Mutating a nanobody against a bacterial single-stranded DNA-binding protein

The nanobody covers a patch where a helix lies beside a strand on the single-stranded DNA-binding protein of Tenacibaculum maritimum. This surface mixes charged, aromatic and aliphatic side chains. All structures and binding outcomes described here are computed, and none is measured.

Target sequence: MSSLKNSVTLFGNILNNPKLIPQSNNRKLVVFNFNVVEDYKDSNRKKRVSATIVNVIAWNEKAQYIYDNLKKGTQIAIDGRIKTRQLKIDRNTEYKTEVQIDEFLILNT

Starting nanobody: QVKLEESGGGLVQAGGSLRLSCAASERTSRILNMAWFRQAPGAEREFVAVIKWYGGDTYYADSVKGRFTISRDNAKVTVYLQMNNLKREDTAVYFCAVSRRFRPSTEPERYNYWGQGTQVTVSS

Computed backbone of the complex, before any changes:
């Protein structure tokens, strides 16, 4: 990694079938929601699972592979970085913060 | 779990050719890279070649570039290593490996499953 200040490592499962979105200049974007799974014990010492849902994107050949081969429920480990897209909706500017995949590892189905 | 079966090793004279094969078990739909490594006696396992399953891109160690060709048969879930113009320094046990990581790698620790190896011996 060329920078450690914007680095995200996640483990979890895909929440919805990835969607492939064609872009200008022959770029490809895949988007999906991802359930980040963390284990912890509550005050009663029982094992609990914490769920954090993040938006995840990938570009080009990663995007095509994910669209063609991964689906809701697939477990993966993600190394990536946080990216924000600026969106213009009517006259307003909105920001969407996403995890951009740099690398992934398929775990179990 | 993936079971890997290598074949095609043997004894060959310098300048000769061999073709190695590695077949993966039927539970391999999650293969992303298949690679060949080799290990000479007393040495560490070294990278030889890798093929990305999606897209088919190939990468080679400098020591084998131009002489070895990695290829695949998707239907049989099999990877091949065509070795031409063999040299004495190519003598080693050749191992097939599979990765579930998207990026191919030259590092053995990035590979999830390994075959038992097949011996290649190049005589003068």
């Amino acid at each position: 990694m060329s920078s450690l200040k914007n680095s995200v490592t996640l483990f979890g499962n895909i929440l919805n079938n990835p969607k492939l979105i064609p872009q200008s200049n022959n770029r490809k974007l895949v988007v999906f929601n991802f359930n980040v799974v963390e284990d912890y014990k509550d005050s009663n010492r029982k094992k609990r699972v914490s769920a954090t849902i993040v938006n995840v994107i990938a570009w080009n050949e990663k995007a095509q592979y994910i669209y063609d081969n991964l689906k809701k429920g697939t477990q993966i480990a993600i190394d990536g970085r946080i990216k924000t897209r600026q969106l213009k909706i009517d006259r307003n500017t909105e920001y969407k913060t996403e995890v951009q995949i740099d690398e992934f590892l398929i775990l179990n189905t | 779990q993936v079971k890997l079966e290598e074949s095609g090793g043997g004894l060959v004279q310098a300048g000769g050719s061999l073709r190695l094969s590695c077949a993966a078990s039927e539970r391999t739909s999650r293969i992303l890279n298949m690679a060949w490594f080799r290990q000479a006696p007393g040495a560490e396992r070294e990278f030889v070649a890798v093929i990305k399953w999606y897209g088919g891109d190939t990468y080679y160690a400098d020591s084998v570039k131009g002489r070895f060709t990695i290829s695949r048969d998707n239907a049989k879930v099999t990877v091949y290593l065509q070795m031409n113009n063999l040299k004495r320094e190519d003598t080693a046990v050749y191992f097939c490996a599979v990765s579930r990581r998207f990026r191919p790698s030259t590092e053995p620790e990035r590979y999830n499953y390994w075959g038992q190896g097949t011996q290649v011996t190049v005589s003068s």

Residues are numbered sequentially along each chain, without an antibody numbering scheme. At the start, the binder's CDR3 loop runs along the target strand from Glu103 to Leu107 and reaches across to the helix. CDR2 faces the target helix at Glu61, Tyr65 and Asp68, while CDR1 meets target Tyr65, Ile106 and Thr109. Each trial mutates the incumbent, meaning the best design so far, and is judged against it.

1. Q: What does Arg103Ser in CDR3 do to predicted binding? A: It improves it, and the variant becomes the incumbent. The arginine rests against target Glu103 and hydrogen-bonds to the backbone of target Asp102. Serine gives up those contacts, keeps the bond from its own backbone to Glu103, and adds a side-chain hydrogen bond to that glutamate. A short hydroxyl-bearing side chain seems to fit here better than a long, positive one.

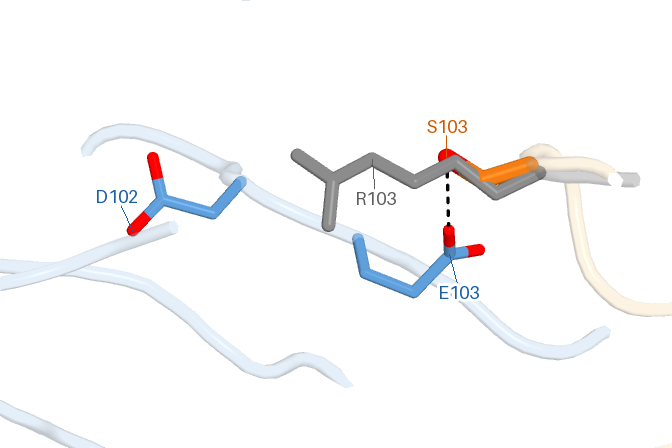
Arg103Ser is shown with the old side chain in gray, the new one in orange, and target Asp102 and Glu103 in blue. Throughout, dashed lines are the polar contacts of just the one model drawn; a bond that most other predictions lack is treated as absent in the text.

2. Q: How does the design fare with Phe102Asp in CDR3? A: It ranks far worse, and the incumbent stands. The phenylalanine nestles against target Glu61, Lys62, Tyr65 and Phe104, while its backbone hydrogen-bonds with target Glu103 and Phe104. With aspartate, no reliable bound arrangement emerges. A small, charged group probably cannot replace a ring that bridges helix and strand.

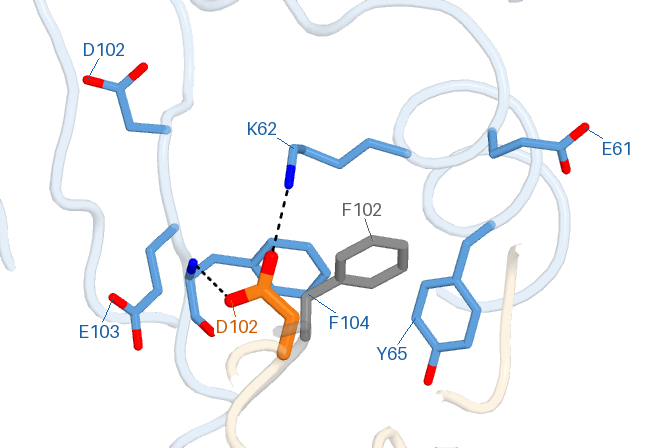
Phe102Asp is shown among target Glu61, Lys62, Tyr65 and Phe104.

3. Q: What follows from Phe102Ala? A: Predicted binding is greatly reduced, so phenylalanine stays. Alanine removes the ring lying against target Tyr65 and Phe104, and the binder's placement becomes uncertain. Since alanine adds no charge, losing the ring appears to be damaging in itself.

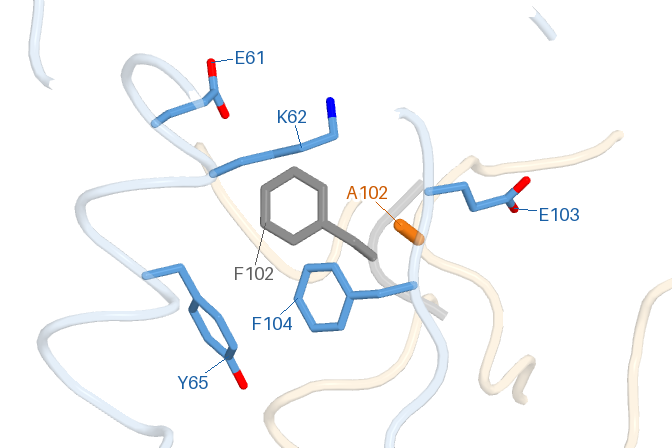
Phe102Ala appears with target Glu61, Lys62, Tyr65 and Phe104.

4. Q: Where does Tyr54Phe in CDR2 rank? A: It ranks worse and is dropped. The tyrosine leans on target Glu61 and Tyr65 and hydrogen-bonds to Asp68. Phenylalanine still touches the target helix, at Gln64 and Tyr65, but has no hydroxyl to offer Asp68. That missing bond is the likely cost.

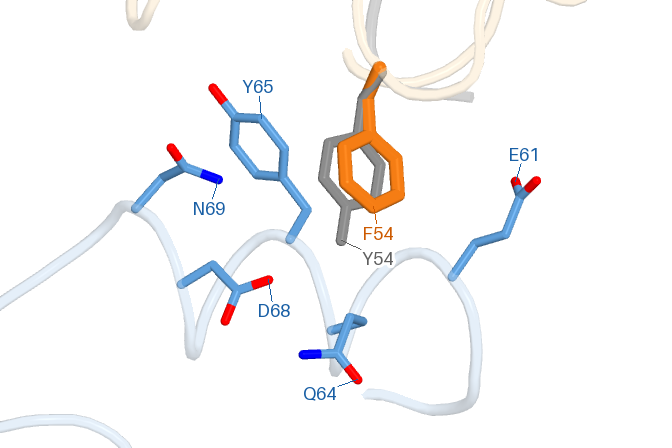
Tyr54Phe is drawn beside target Glu61, Gln64, Tyr65 and Asp68.

5. Q: How does Phe102His compare with the incumbent? A: The variant is a far poorer predicted binder and is set aside. Phenylalanine's contacts with helix and strand give way to a complex that cannot be modelled with confidence. Histidine is aromatic but smaller and more polar, which suggests that a ring alone is not enough.

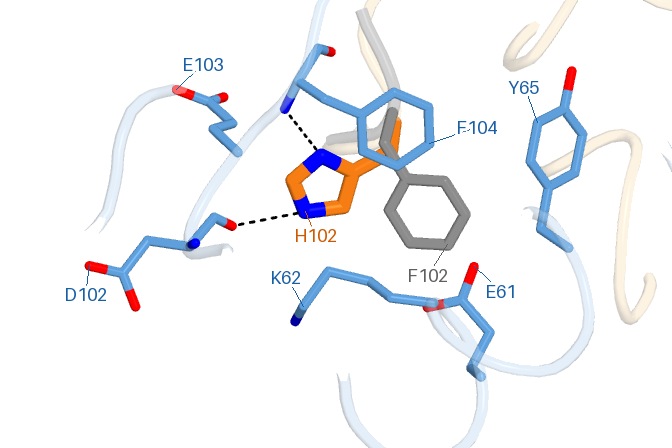
Phe102His is shown near target Glu61, Lys62, Tyr65 and Phe104.

6. Q: What is the effect of Lys52Tyr in CDR2? A: Predicted binding is sharply reduced, and lysine is retained. The lysine forms a salt bridge with target Glu61, which neutral tyrosine cannot do. The variant has no dependable pose, so both lost charge and added bulk remain possible causes.

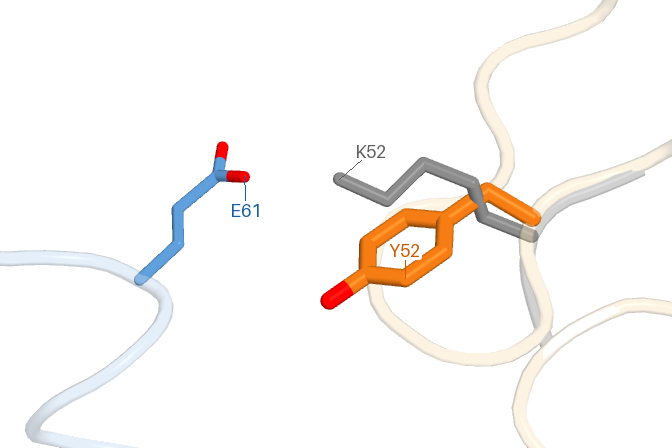
Lys52Tyr is drawn with target Glu61.

7. Q: What happens with Phe102Leu? A: The design ranks far worse, leaving the incumbent in place. Leucine is hydrophobic, yet the binder's position on the target is unresolved. The site by target Tyr65 and Phe104 may need phenylalanine's broad, flat face as well as its nonpolar character.

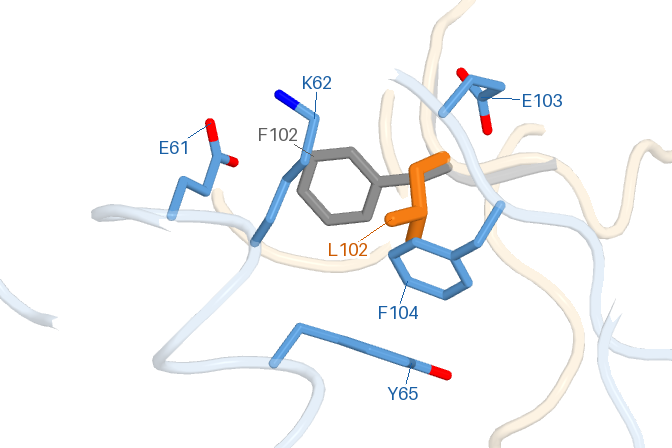
Phe102Leu is laid onto the earlier design's pose, with target Lys62, Tyr65 and Phe104.

8. Q: How does Asn112Thr in CDR3 affect predicted binding? A: It is essentially unchanged, and the incumbent keeps asparagine. That residue only grazes target Leu105, and threonine makes no lasting contact with the target. The position seems too peripheral for this swap to matter.

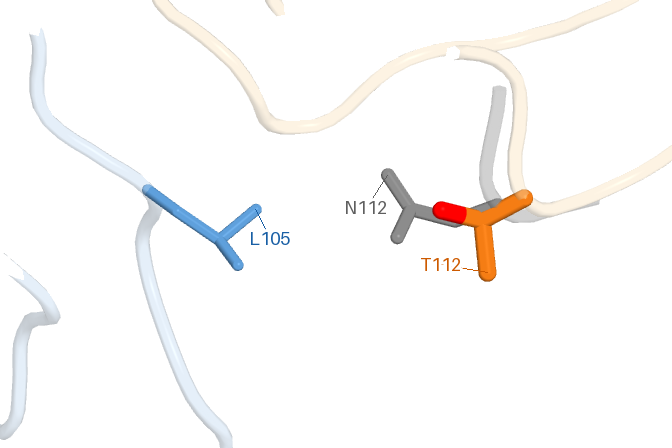
Asn112Thr appears alongside target Leu105.

9. Q: Where does Phe102Arg leave the design? A: It is a much poorer predicted binder, and the mutation is discarded. Arginine could in principle pair with target Glu61 or Glu103, but no trustworthy complex is predicted. Its charged tip is probably a poor match for the space the phenyl ring fills.

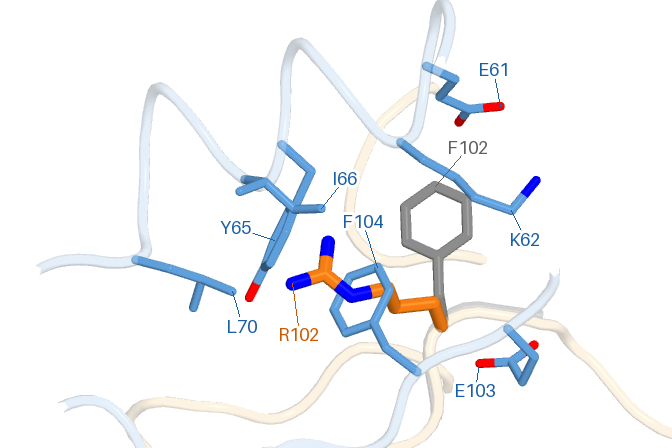
Phe102Arg is overlaid on the earlier design's pose, with target Glu61, Tyr65, Glu103 and Phe104.

10. Q: How does Phe102Lys rank? A: It ranks far worse, so phenylalanine remains. The modelling gives no settled placement from which to read new contacts. Lysine has a long hydrocarbon stem, but a flexible, charged chain presumably cannot reproduce the ring's fit against target Tyr65 and Phe104.

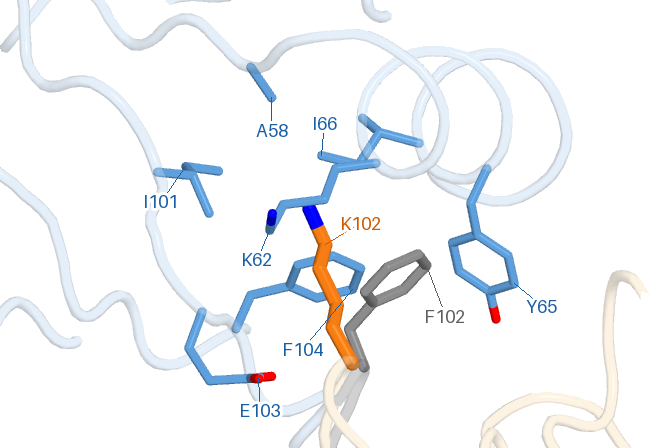
Phe102Lys is placed on the earlier design's pose, with target Lys62, Tyr65, Ile66 and Phe104.

11. Q: What comes of Leu32Tyr in CDR1? A: Predicted binding is reduced, and leucine stays. The leucine sits against target Tyr65 and Ile106, whereas the tyrosine variant cannot be positioned reliably. A larger ring with a polar tip may crowd this hydrophobic spot, though there are no new contacts to confirm that.

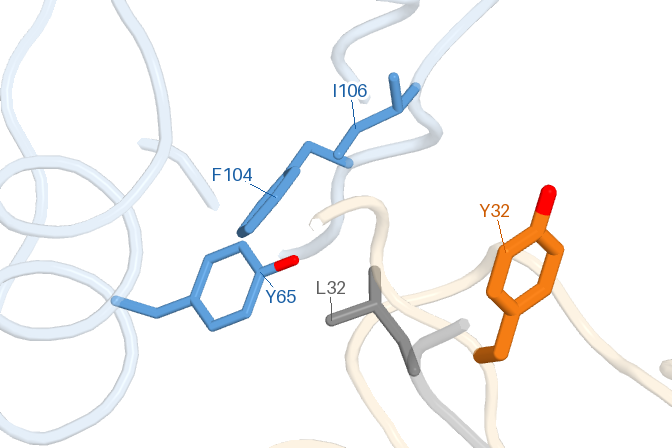
Leu32Tyr is shown with target Tyr65, Phe104 and Ile106.

12. Q: How does the design respond to Arg100Asn in CDR3? A: It becomes a far better predicted binder and takes over as incumbent. The arginine pairs backbone to backbone with target Ile106, rests against that residue, and hydrogen-bonds to the backbone of target Leu107. Asparagine keeps the backbone pairing, but its side chain lies against target Leu105 and bonds to the Ile106 backbone. Its short amide plausibly matches the strand's edge while having less flexibility to lose on binding.

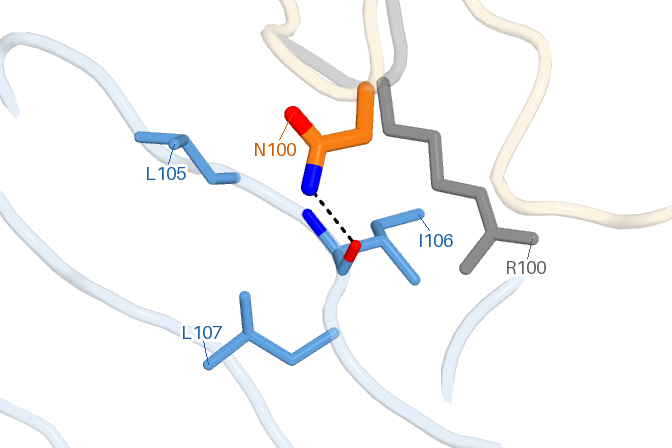
Arg100Asn is drawn beside target Leu105, Ile106 and Leu107.

13. Q: What does Lys52Asn do? A: The variant ranks worse and is not kept. The salt bridge to target Glu61 disappears, and the shorter, neutral asparagine finds no consistent partner. Together with Lys52Tyr, this suggests that the position benefits from a positive charge that can reach the glutamate.

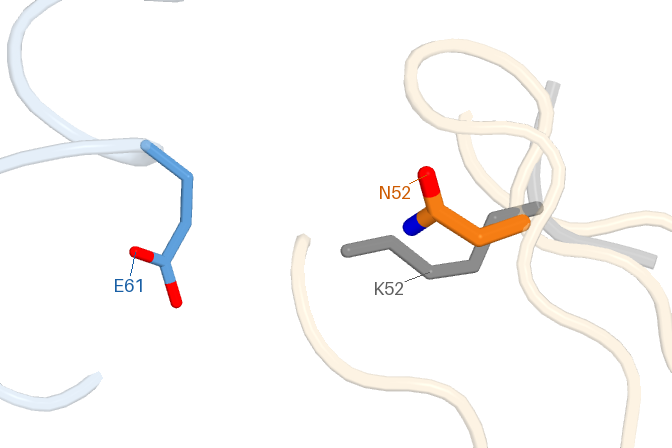
Lys52Asn appears with target Glu61.

14. Q: How does Asn100Gly compare with the incumbent? A: Predicted binding is greatly reduced, so asparagine stays. Glycine removes the side chain that meets target Leu105 and the Ile106 backbone, and the bound arrangement becomes uncertain. It may also loosen the loop. The gain from Arg100Asn therefore seems to involve more than shedding arginine's bulk.

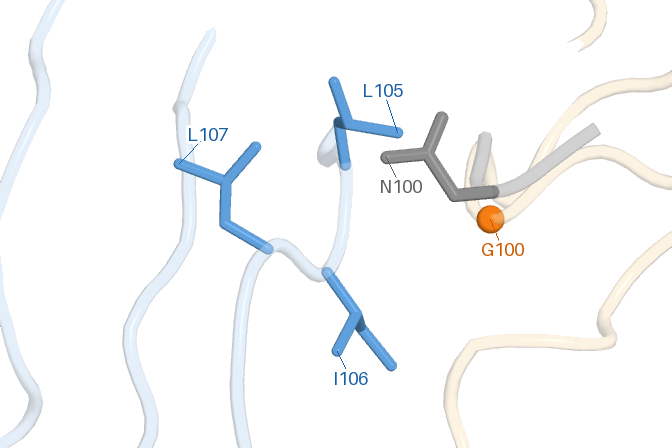
Asn100Gly is shown alongside target Leu105, Ile106 and Leu107.

15. Q: What is the result of Arg101Trp in CDR3? A: The variant is a poorer predicted binder, and arginine is retained. The arginine lies against target Glu103 and Leu105. Tryptophan keeps those contacts and adds target Phe104, but the side chain of binder Asn100 loses its hydrogen bond to the target Ile106 backbone. Disturbing that neighbour may cost more than the added packing gains.

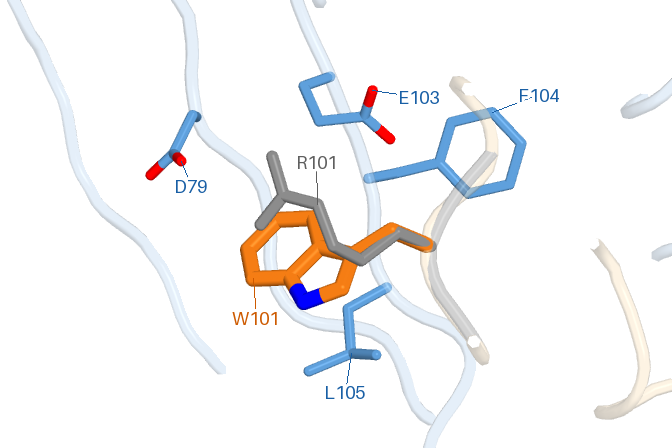
Arg101Trp is drawn with target Asp79, Glu103, Phe104 and Leu105.

16. Q: How does Ser29Leu in CDR1 affect predicted binding? A: It is improved, and the variant becomes the incumbent. The serine only brushes target Tyr65, Ile106 and Thr109, whereas leucine settles against target Asn69 and Thr109. The larger side chain probably fills space at the rim of the interface, where even polar residues offer carbon surface to pack against.

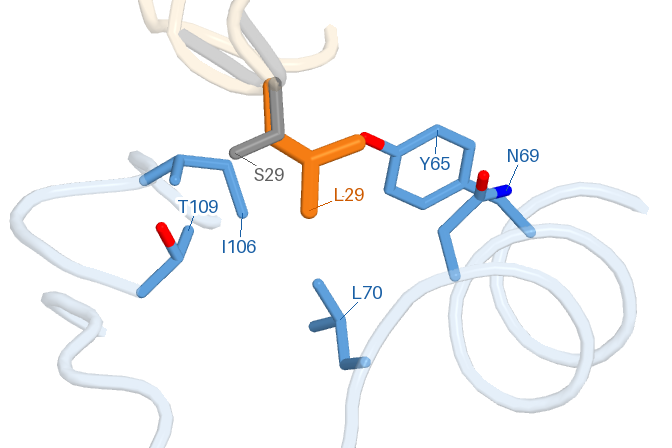
Ser29Leu is shown among target Tyr65, Asn69, Ile106 and Thr109.

The best design overall carries Ser29Leu + Arg100Asn + Arg103Ser. It ranks far better than the starting nanobody, and its interface is predicted with confidence.

Final nanobody: QVKLEESGGGLVQAGGSLRLSCAASERTLRILNMAWFRQAPGAEREFVAVIKWYGGDTYYADSVKGRFTISRDNAKVTVYLQMNNLKREDTAVYFCAVSNRFSPSTEPERYNYWGQGTQVTVSS

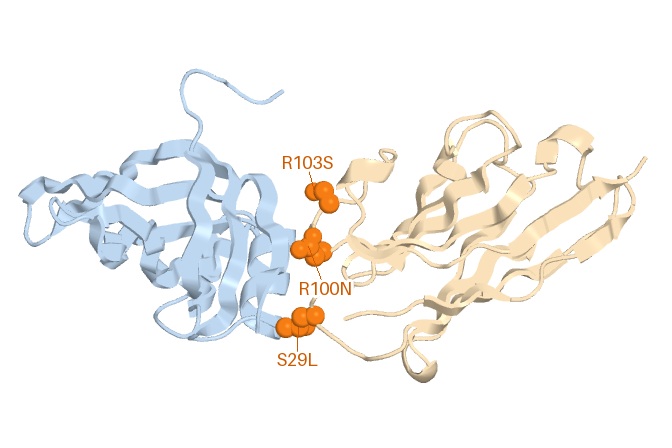
The whole final complex is shown with the target in pale blue, the binder in pale orange, and the side chains changed by Ser29Leu + Arg100Asn + Arg103Ser as orange spheres.

Against this target, the predictions favor a CDR3 that pairs its backbone with the target strand at Phe104 and Ile106 and sets a flat, nonpolar ring between strand and helix. Binder Phe102 supplies that ring, and aspartate, alanine, histidine, leucine, arginine and lysine all rank far worse in its place. On either side, short hydrogen-bonding side chains are preferred to arginine: binder Asn100 for the backbone of target Ile106, and binder Ser103 for target Glu103.

Along the helix, the predictions favor a positive charge at binder position 52 for target Glu61, and a tyrosine at binder position 54 whose hydroxyl reaches target Asp68. In CDR1 they favor leucine at position 32, against target Tyr65 and Ile106, and at position 29, against target Asn69 and Thr109. The binder changes they argue against are giving up the Phe102 ring, the Lys52 charge or the Tyr54 hydroxyl, placing glycine at 100, and introducing bulky aromatics such as tyrosine at 32 or tryptophan at 101.